Designing a nanobody against the toxin RelE

A tyrosine sits on a helix of the addiction module toxin RelE from the Parcubacteria group, beside a hydrophobic patch and a stretch rich in lysine and arginine. This surface is the target site, and the binder is a nanobody (VHH). All structures and binding outcomes described here come from computational prediction, and none has been measured.

Target sequence: MRKIFPTGTFCRDVKRIVRRKRDISALYEIIEYLRIGKDIRLTSRPHKLQGKYEGCWECHIESDWILVWEYEDGGIVLARTGSHADLFE

Starting nanobody: QVKLEESGGGLVQAGRSLRLSCAASEHFSSLLLMGWFRQAPGKERESVAVIVLDDGSTSYADSVKGRFTISRDNAKKTLYLQMNSLKPEDTAVYYCAAADEENFRLSSWGQGTQVTVSS

Folding the sequences together gives this model.
Amino acid sequence: MRKIFPTGTFCRDVKRIVRRKRDISALYEIIEYLRIGKDIRLTSRPHKLQGKYEGCWECHIESDWILVWEYEDGGIVLARTGSHADLFE
Amino acid sequence: QVKLEESGGGLVQAGRSLRLSCAASEHFSSLLLMGWFRQAPGKERESVAVIVLDDGSTSYADSVKGRFTISRDNAKKTLYLQMNSLKPEDTAVYYCAAADEENFRLSSWGQGTQVTVSS
């Protein structure tokens, strides 16, 4: 089981998701899968990012909703979540 | 870790109301959000209502909008779900959950509280 380290920016991103009336259950489910090491390739298609978030991974929670994280020794840093516009613009 | 205990469920007739309570072991100041979730037999757990604890923003499942209201009492460390105009489709075990800013983990999917709505 991996340790989860949410950033302050990630927590603010989650609040924005709730303010936009999105259901955060899917986000919690994916984070739990990452924590326990469950394979998400078939449901969320994770891939490595380049550029702004070099060294991070992204996956899709739902349409226009992505999760960005980075692996570290013994854990996962949750960097960002939200729309492509929120995270890259 | 925050510990959560649900109560207030029961058997009610359709059209009636129930209020669920969730007692927390810690003050809400260390939490990012809380919510109510439910799981009907043979179905996956689904979100019902969520509240962001610092500003009171809420989100509801479409199936319960206008009928259910999430609220909290910080002094009593208690989260509530007011469920009005209950339907047989609302029958489920209801769970309270909280996320903190340190681990982003939903704490304590405890025993839950059963709500059964008869037609």

Residues are numbered sequentially along each chain, without an antibody numbering scheme. At the start, the binder's CDR3 places F104 against target P6, F10, V14, Y28 and I31, while D54 and D55 in CDR2 form salt bridges with target K15 and R19. Each trial makes one substitution in the working design, the best binder so far, and is judged against it.

In trial 1, D55->P is expected to hurt badly. The CDR2 aspartate pairs with target R19, and with proline in its place the binder has no reliable pose. Proline removes the charge and restricts the backbone, and either could be responsible.

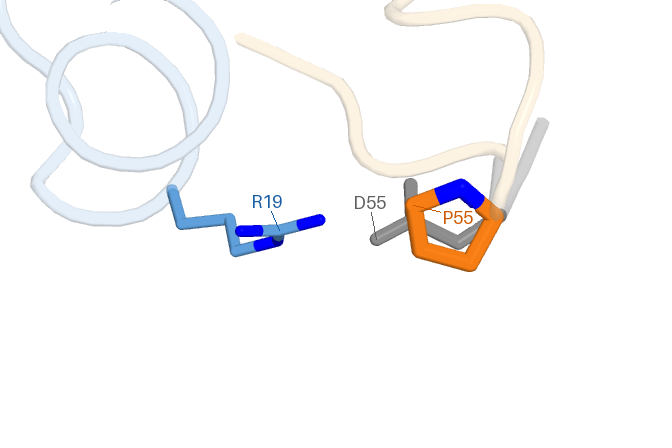
D55->P near target R19, laid onto the earlier pose, with the old side chain in gray, the new one in orange and target residues in blue. Throughout, dashed lines are the polar contacts of just the one model drawn; a bond that most other predictions lack is treated as absent in the text.

Trial 2, L33->G in CDR1, is expected to hurt a great deal. The leucine only grazes target V14 and Y28, yet without it the complex cannot be modelled with confidence. It may support the binder's own loops, which a flexible glycine would do poorly.

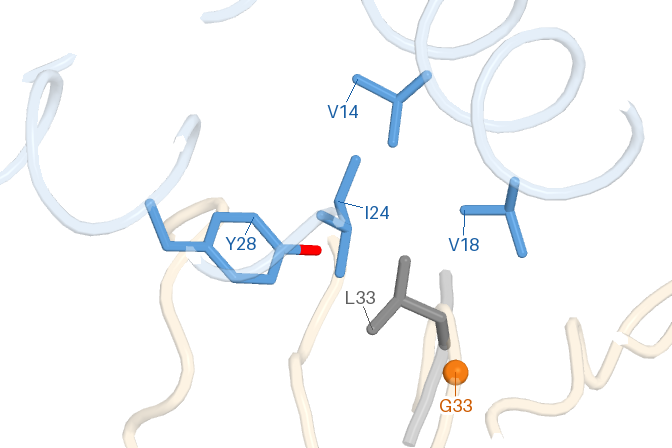
L33->G with target V14, V18, I24 and Y28.

Trial 3 makes D55->E, which is expected to help. Glutamate keeps the salt bridge to target R19 and also lies against both K15 and R19, probably thanks to the reach of its extra methylene. Nearby, binder S57 and S59 gain contact with target R19 and K21. Binder E44 is no longer close to the like charge of target E29, though binder S47 loses its backbone hydrogen bond to target S25. E55 enters the working design.

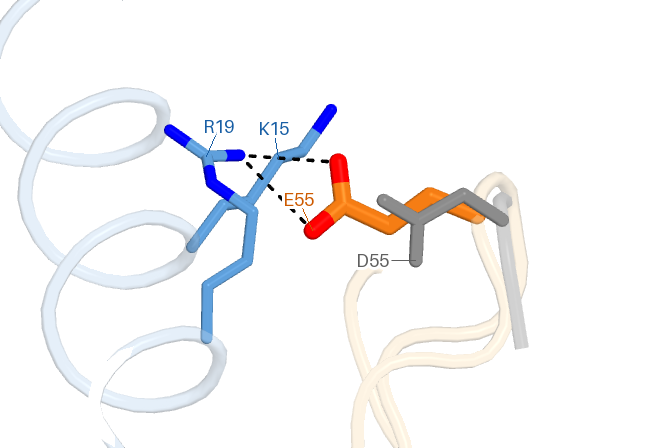
D55->E beside target K15 and R19.

E102->S, in trial 4, is expected to make little difference. Either side chain at this CDR3 position only brushes target I4 and P6, so there seems little to gain or lose. The working design keeps E102.

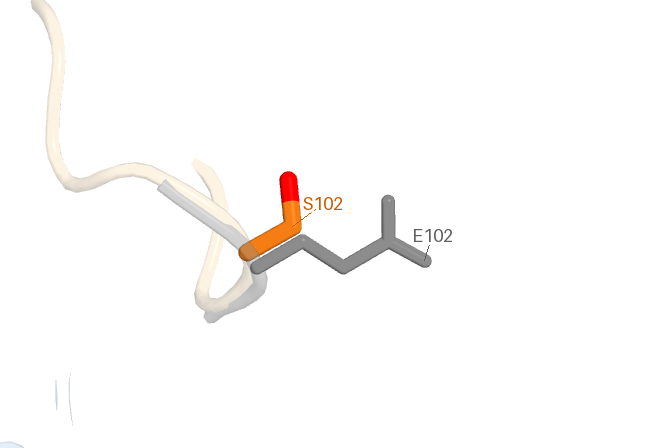
E102->S, with no target residue near enough to draw.

In trial 5, L106->Y in CDR3 is expected to help. Both residues rest against target Y28, but an aromatic ring may offer it a broader surface. Binder L33 also comes into contact with Y28 and binder N103 picks up a backbone hydrogen bond to target R35, while binder L32 eases away from target K15. Y106 is carried forward with E55.

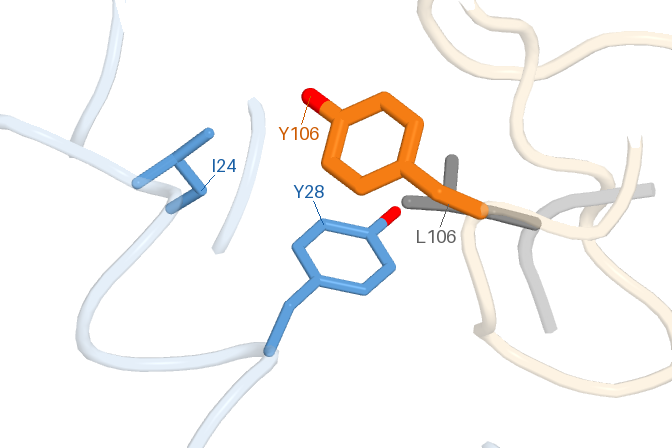
L106->Y with target I24 and Y28.

Trial 6 is S57->W, and it is expected to hurt severely. The CDR2 serine lies against target R19, whereas tryptophan contacts the target loop of K21, R22 and D23 and hydrogen bonds to the K21 backbone. The binder shifts, and its V52, D54 and E55 all lose contacts with target K15, including the salt bridge. The new contacts apparently cannot repay that loss.

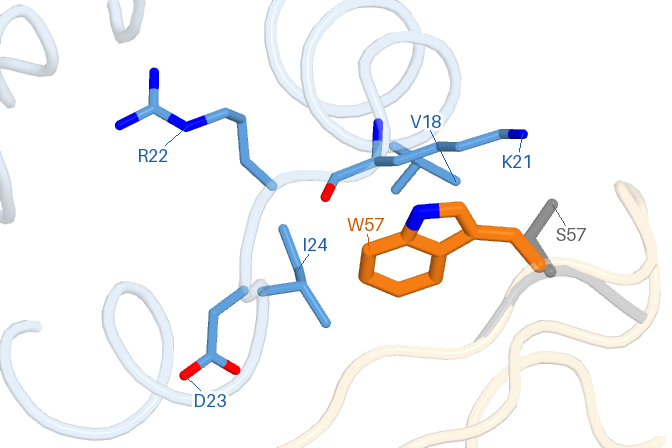
S57->W with target V18 and K21 to I24, the old binder laid onto the new pose.

D54->R, the substitution in trial 7, is expected to hurt greatly. The CDR2 aspartate forms a salt bridge with target K15, and the arginine variant finds no dependable placement. Turning an attraction into a repulsion on this basic surface is the likely cause.

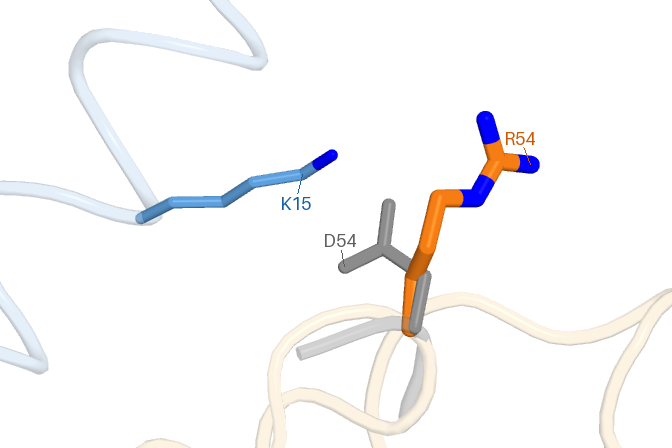
D54->R near target K15, laid onto the earlier pose.

In trial 8, R105->I in CDR3 is expected to hurt badly. Arginine forms a salt bridge with target E32 and lies along target R35 despite their shared charge. Isoleucine contacts target I4, Y28 and I31 instead. Binder L33 and F104 lose their hold on Y28, and the N103 hydrogen bond to target R35 disappears, suggesting that the hydrophobic replacement disturbs its neighbours.

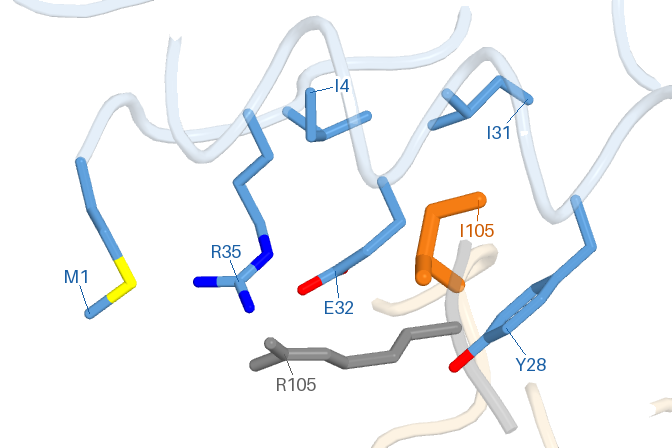
R105->I among target M1, I4, Y28, I31, E32 and R35.

Trial 9, T58->L, is expected to hurt. The CDR2 threonine makes a backbone hydrogen bond to target K21, while leucine has no lasting contact and the binder sits differently. Because the bond involves backbone, the side chain may act indirectly, through the local shape of CDR2.

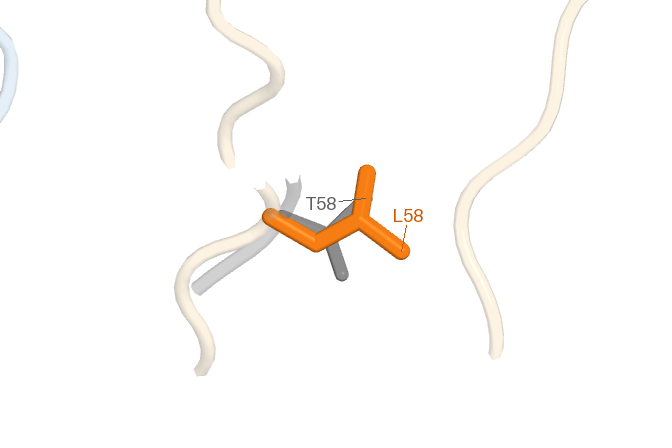
T58->L, the old binder laid onto the new pose, with no target residue near enough to draw.

With L33->F, trial 10 is expected to hurt considerably. Leucine contacts target Y28 in the working design, but phenylalanine meets target V14. Binder F104 loses its backbone hydrogen bond to target R35 and its contact with target L78. Together with the glycine result, this suggests that position 33 needs roughly the bulk of leucine.

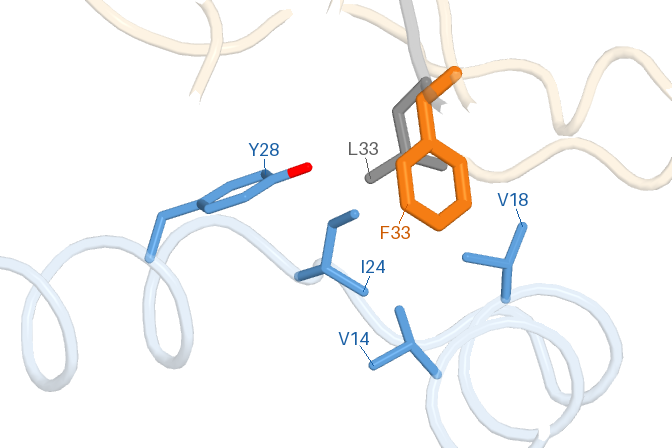
L33->F with target V14, V18, I24 and Y28.

Trial 11 makes S59->L, which is expected to hurt a great deal. The CDR2 serine touches target K21 and hydrogen bonds to the backbone of target R22. Leucine spreads over target K21 to I24 but cannot make that bond, and binder F104 loses target L78. Wider hydrophobic contact seems a poor trade on this polar loop.

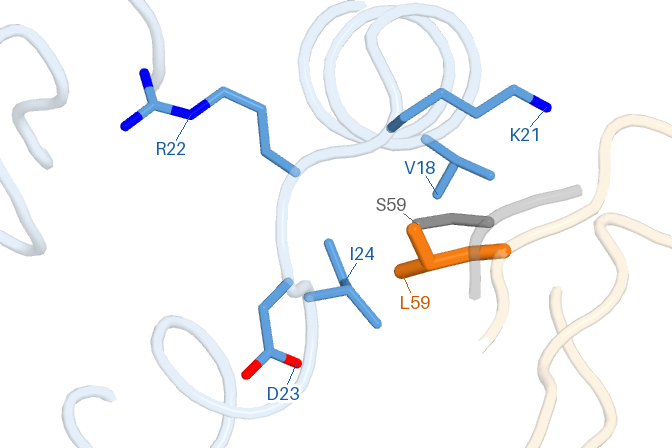
S59->L beside target V18 and K21 to I24.

In trial 12, L32->R in CDR1 is expected to hurt severely. Leucine makes only glancing contact with target K15 and Y28, and the arginine variant cannot be placed with confidence. A positive charge near K15 is a plausible reason.

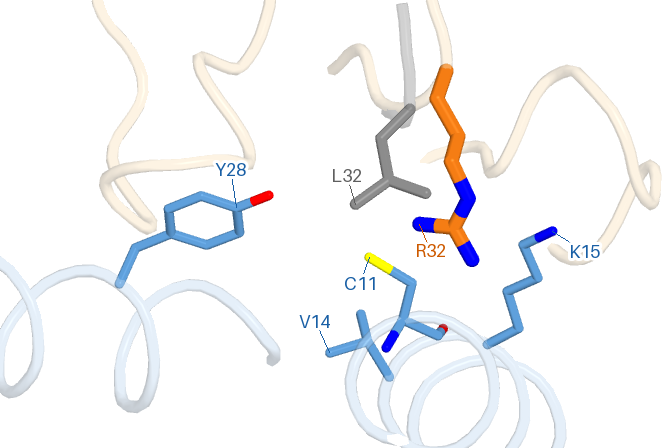
L32->R with target C11, V14, K15 and Y28, laid onto the earlier pose.

S59->R, in trial 13, is expected neither to help nor to hurt. The binder adopts another pose, exchanging serine's contacts with target K21 and R22 for salt bridges to target D23, E29 and E62 and contact with S25 and A26. The new charge pairs may offset what is lost. S59 stays in the working design.

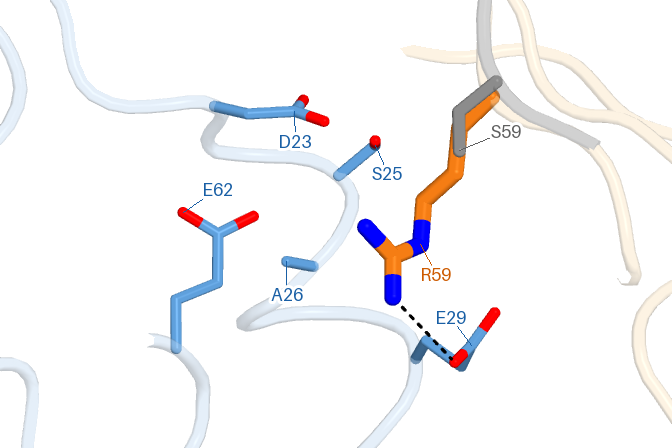
S59->R with target D23, S25, A26, E29 and E62, the old binder laid onto the new pose.

Trial 14, R105->L, is expected to hurt. Leucine settles against target I4 and I31 and gives up the salt bridge to target E32. As with isoleucine, binder L33 loses target Y28 and binder N103 loses its bond to target R35. Both results point to a preference for the long, charged side chain.

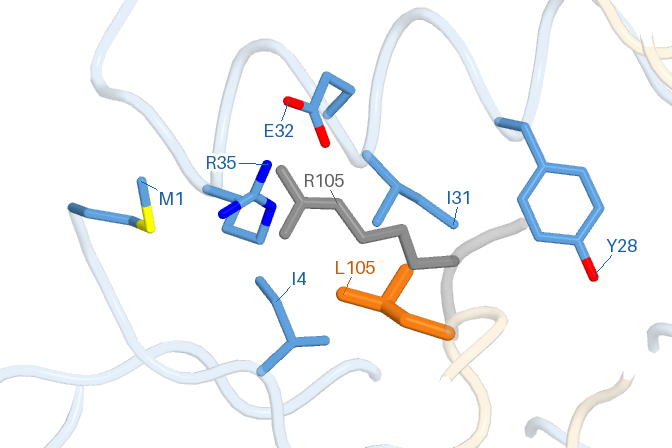
R105->L among target M1, I4, Y28, I31, E32 and R35.

In trial 15, A99->Y in CDR3 is expected to hurt greatly. Alanine scarcely reaches target Y28, and with tyrosine no trustworthy pose emerges. The rigid ring may be too large or the wrong shape for the space.

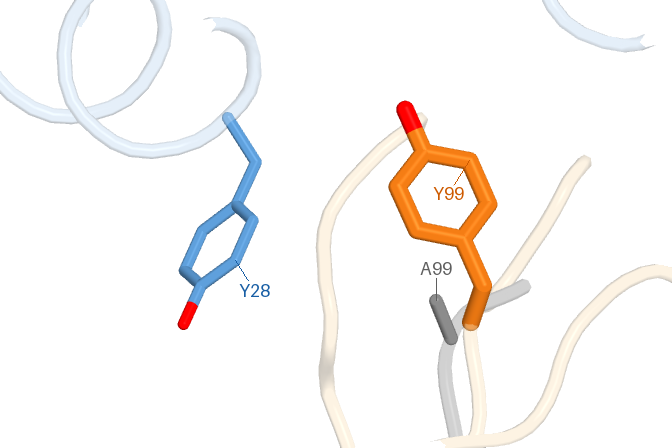
A99->Y beside target Y28.

Trial 16 is F104->I, which is expected to hurt badly. In the working design, phenylalanine contacts target F10, V14, L27, Y28, I31 and L78 and has a backbone hydrogen bond to R35. Isoleucine reaches only target P6, F10 and Y28, and both it and binder N103 lack the bond to R35. The smaller, branched side chain probably underfills this hydrophobic pocket.

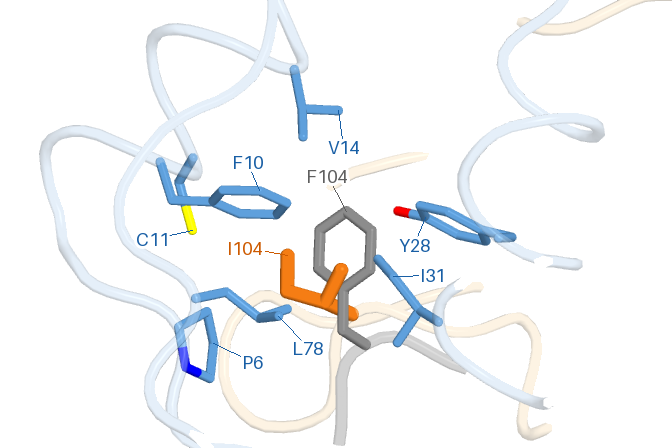
F104->I with target P6, F10, C11, V14, Y28, I31 and L78.

Y106->E, in trial 17, is expected to hurt a great deal. Tyrosine lies against target Y28, whereas glutamate merely skims target R35. Binder F37 gains contact with Y28 as L33 loses it, and binder E44 again approaches the like charge of target E29. Position 106 appears to need a nonpolar surface, which leucine and tyrosine both supply.

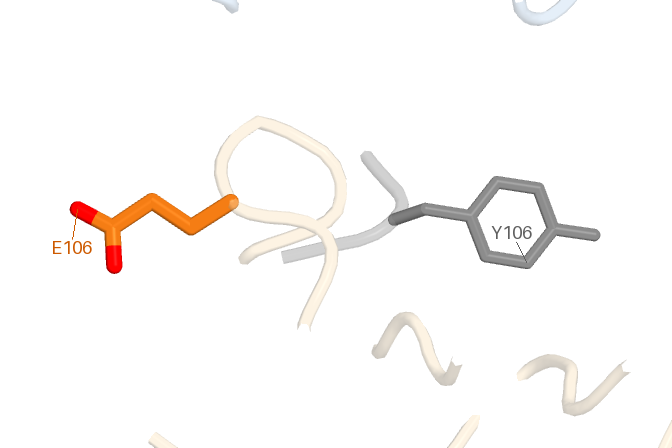
Y106->E, the old binder laid onto the new pose, with no target residue near enough to draw.

In trial 18, A99->L is expected to help greatly. Leucine makes firm contact with target Y28, which alanine hardly reaches. Binder Y106 gains a backbone hydrogen bond to Y28 and binder L32 returns to target K15, although binder L33 leaves Y28 and F104 loses target L27 and L78. A medium aliphatic side chain seems to fill a gap that cannot accommodate tyrosine. L99 joins the working design.

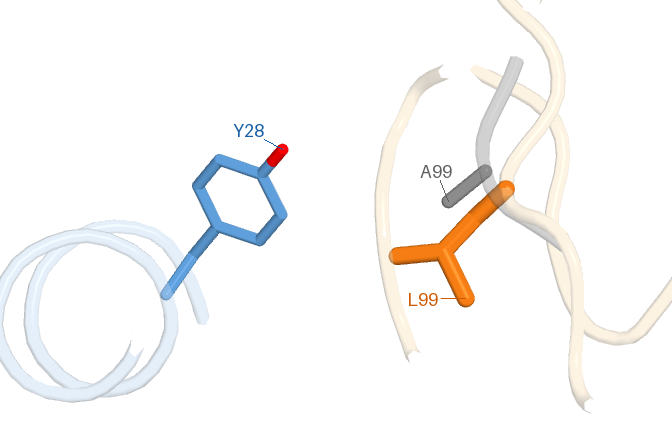
A99->L beside target Y28.

Trial 19, T58->S, is expected to leave binding much as it is. Serine preserves the backbone hydrogen bond to target K21 that leucine loses, suggesting that a small hydroxyl side chain is enough. The working design keeps T58.

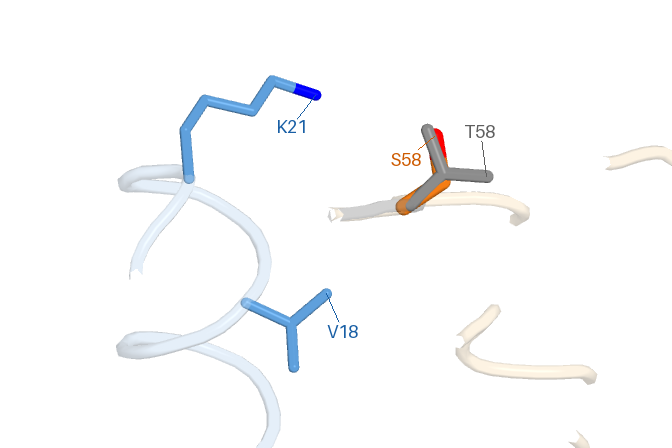
T58->S with target V18 and K21.

The best design overall carries D55->E + L106->Y + A99->L and is predicted to bind far better than the starting nanobody.

Final sequence: QVKLEESGGGLVQAGRSLRLSCAASEHFSSLLLMGWFRQAPGKERESVAVIVLDEGSTSYADSVKGRFTISRDNAKKTLYLQMNSLKPEDTAVYYCAALDEENFRYSSWGQGTQVTVSS

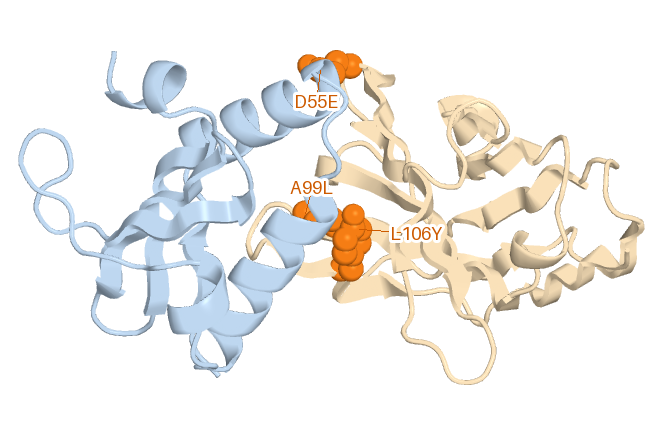
The whole final complex, with the target in pale blue, the binder in pale orange and the side chains that differ from the start as orange spheres.

The predictions favor a binder whose CDR3 covers target Y28 and the hydrophobic pocket beside it, with phenylalanine at 104 in the pocket and leucine at 99 and tyrosine at 106 against Y28. Arginine is preferred to leucine or isoleucine at binder position 105, and leucine suits 32 and 33 in CDR1. In CDR2, they favor acids facing target K15 and R19, aspartate at 54 and the longer glutamate at 55, followed by small hydroxyl residues at 57 to 59 along target R19 to R22.

The predictions disfavor arginine at binder positions 32 and 54, proline at 55, bulky hydrophobic residues at 57 to 59, and glutamate at 106. Near target Y28 they call for a close match in size and shape: glycine or phenylalanine at 33, tyrosine at 99 and isoleucine at 104 are all expected to hurt badly.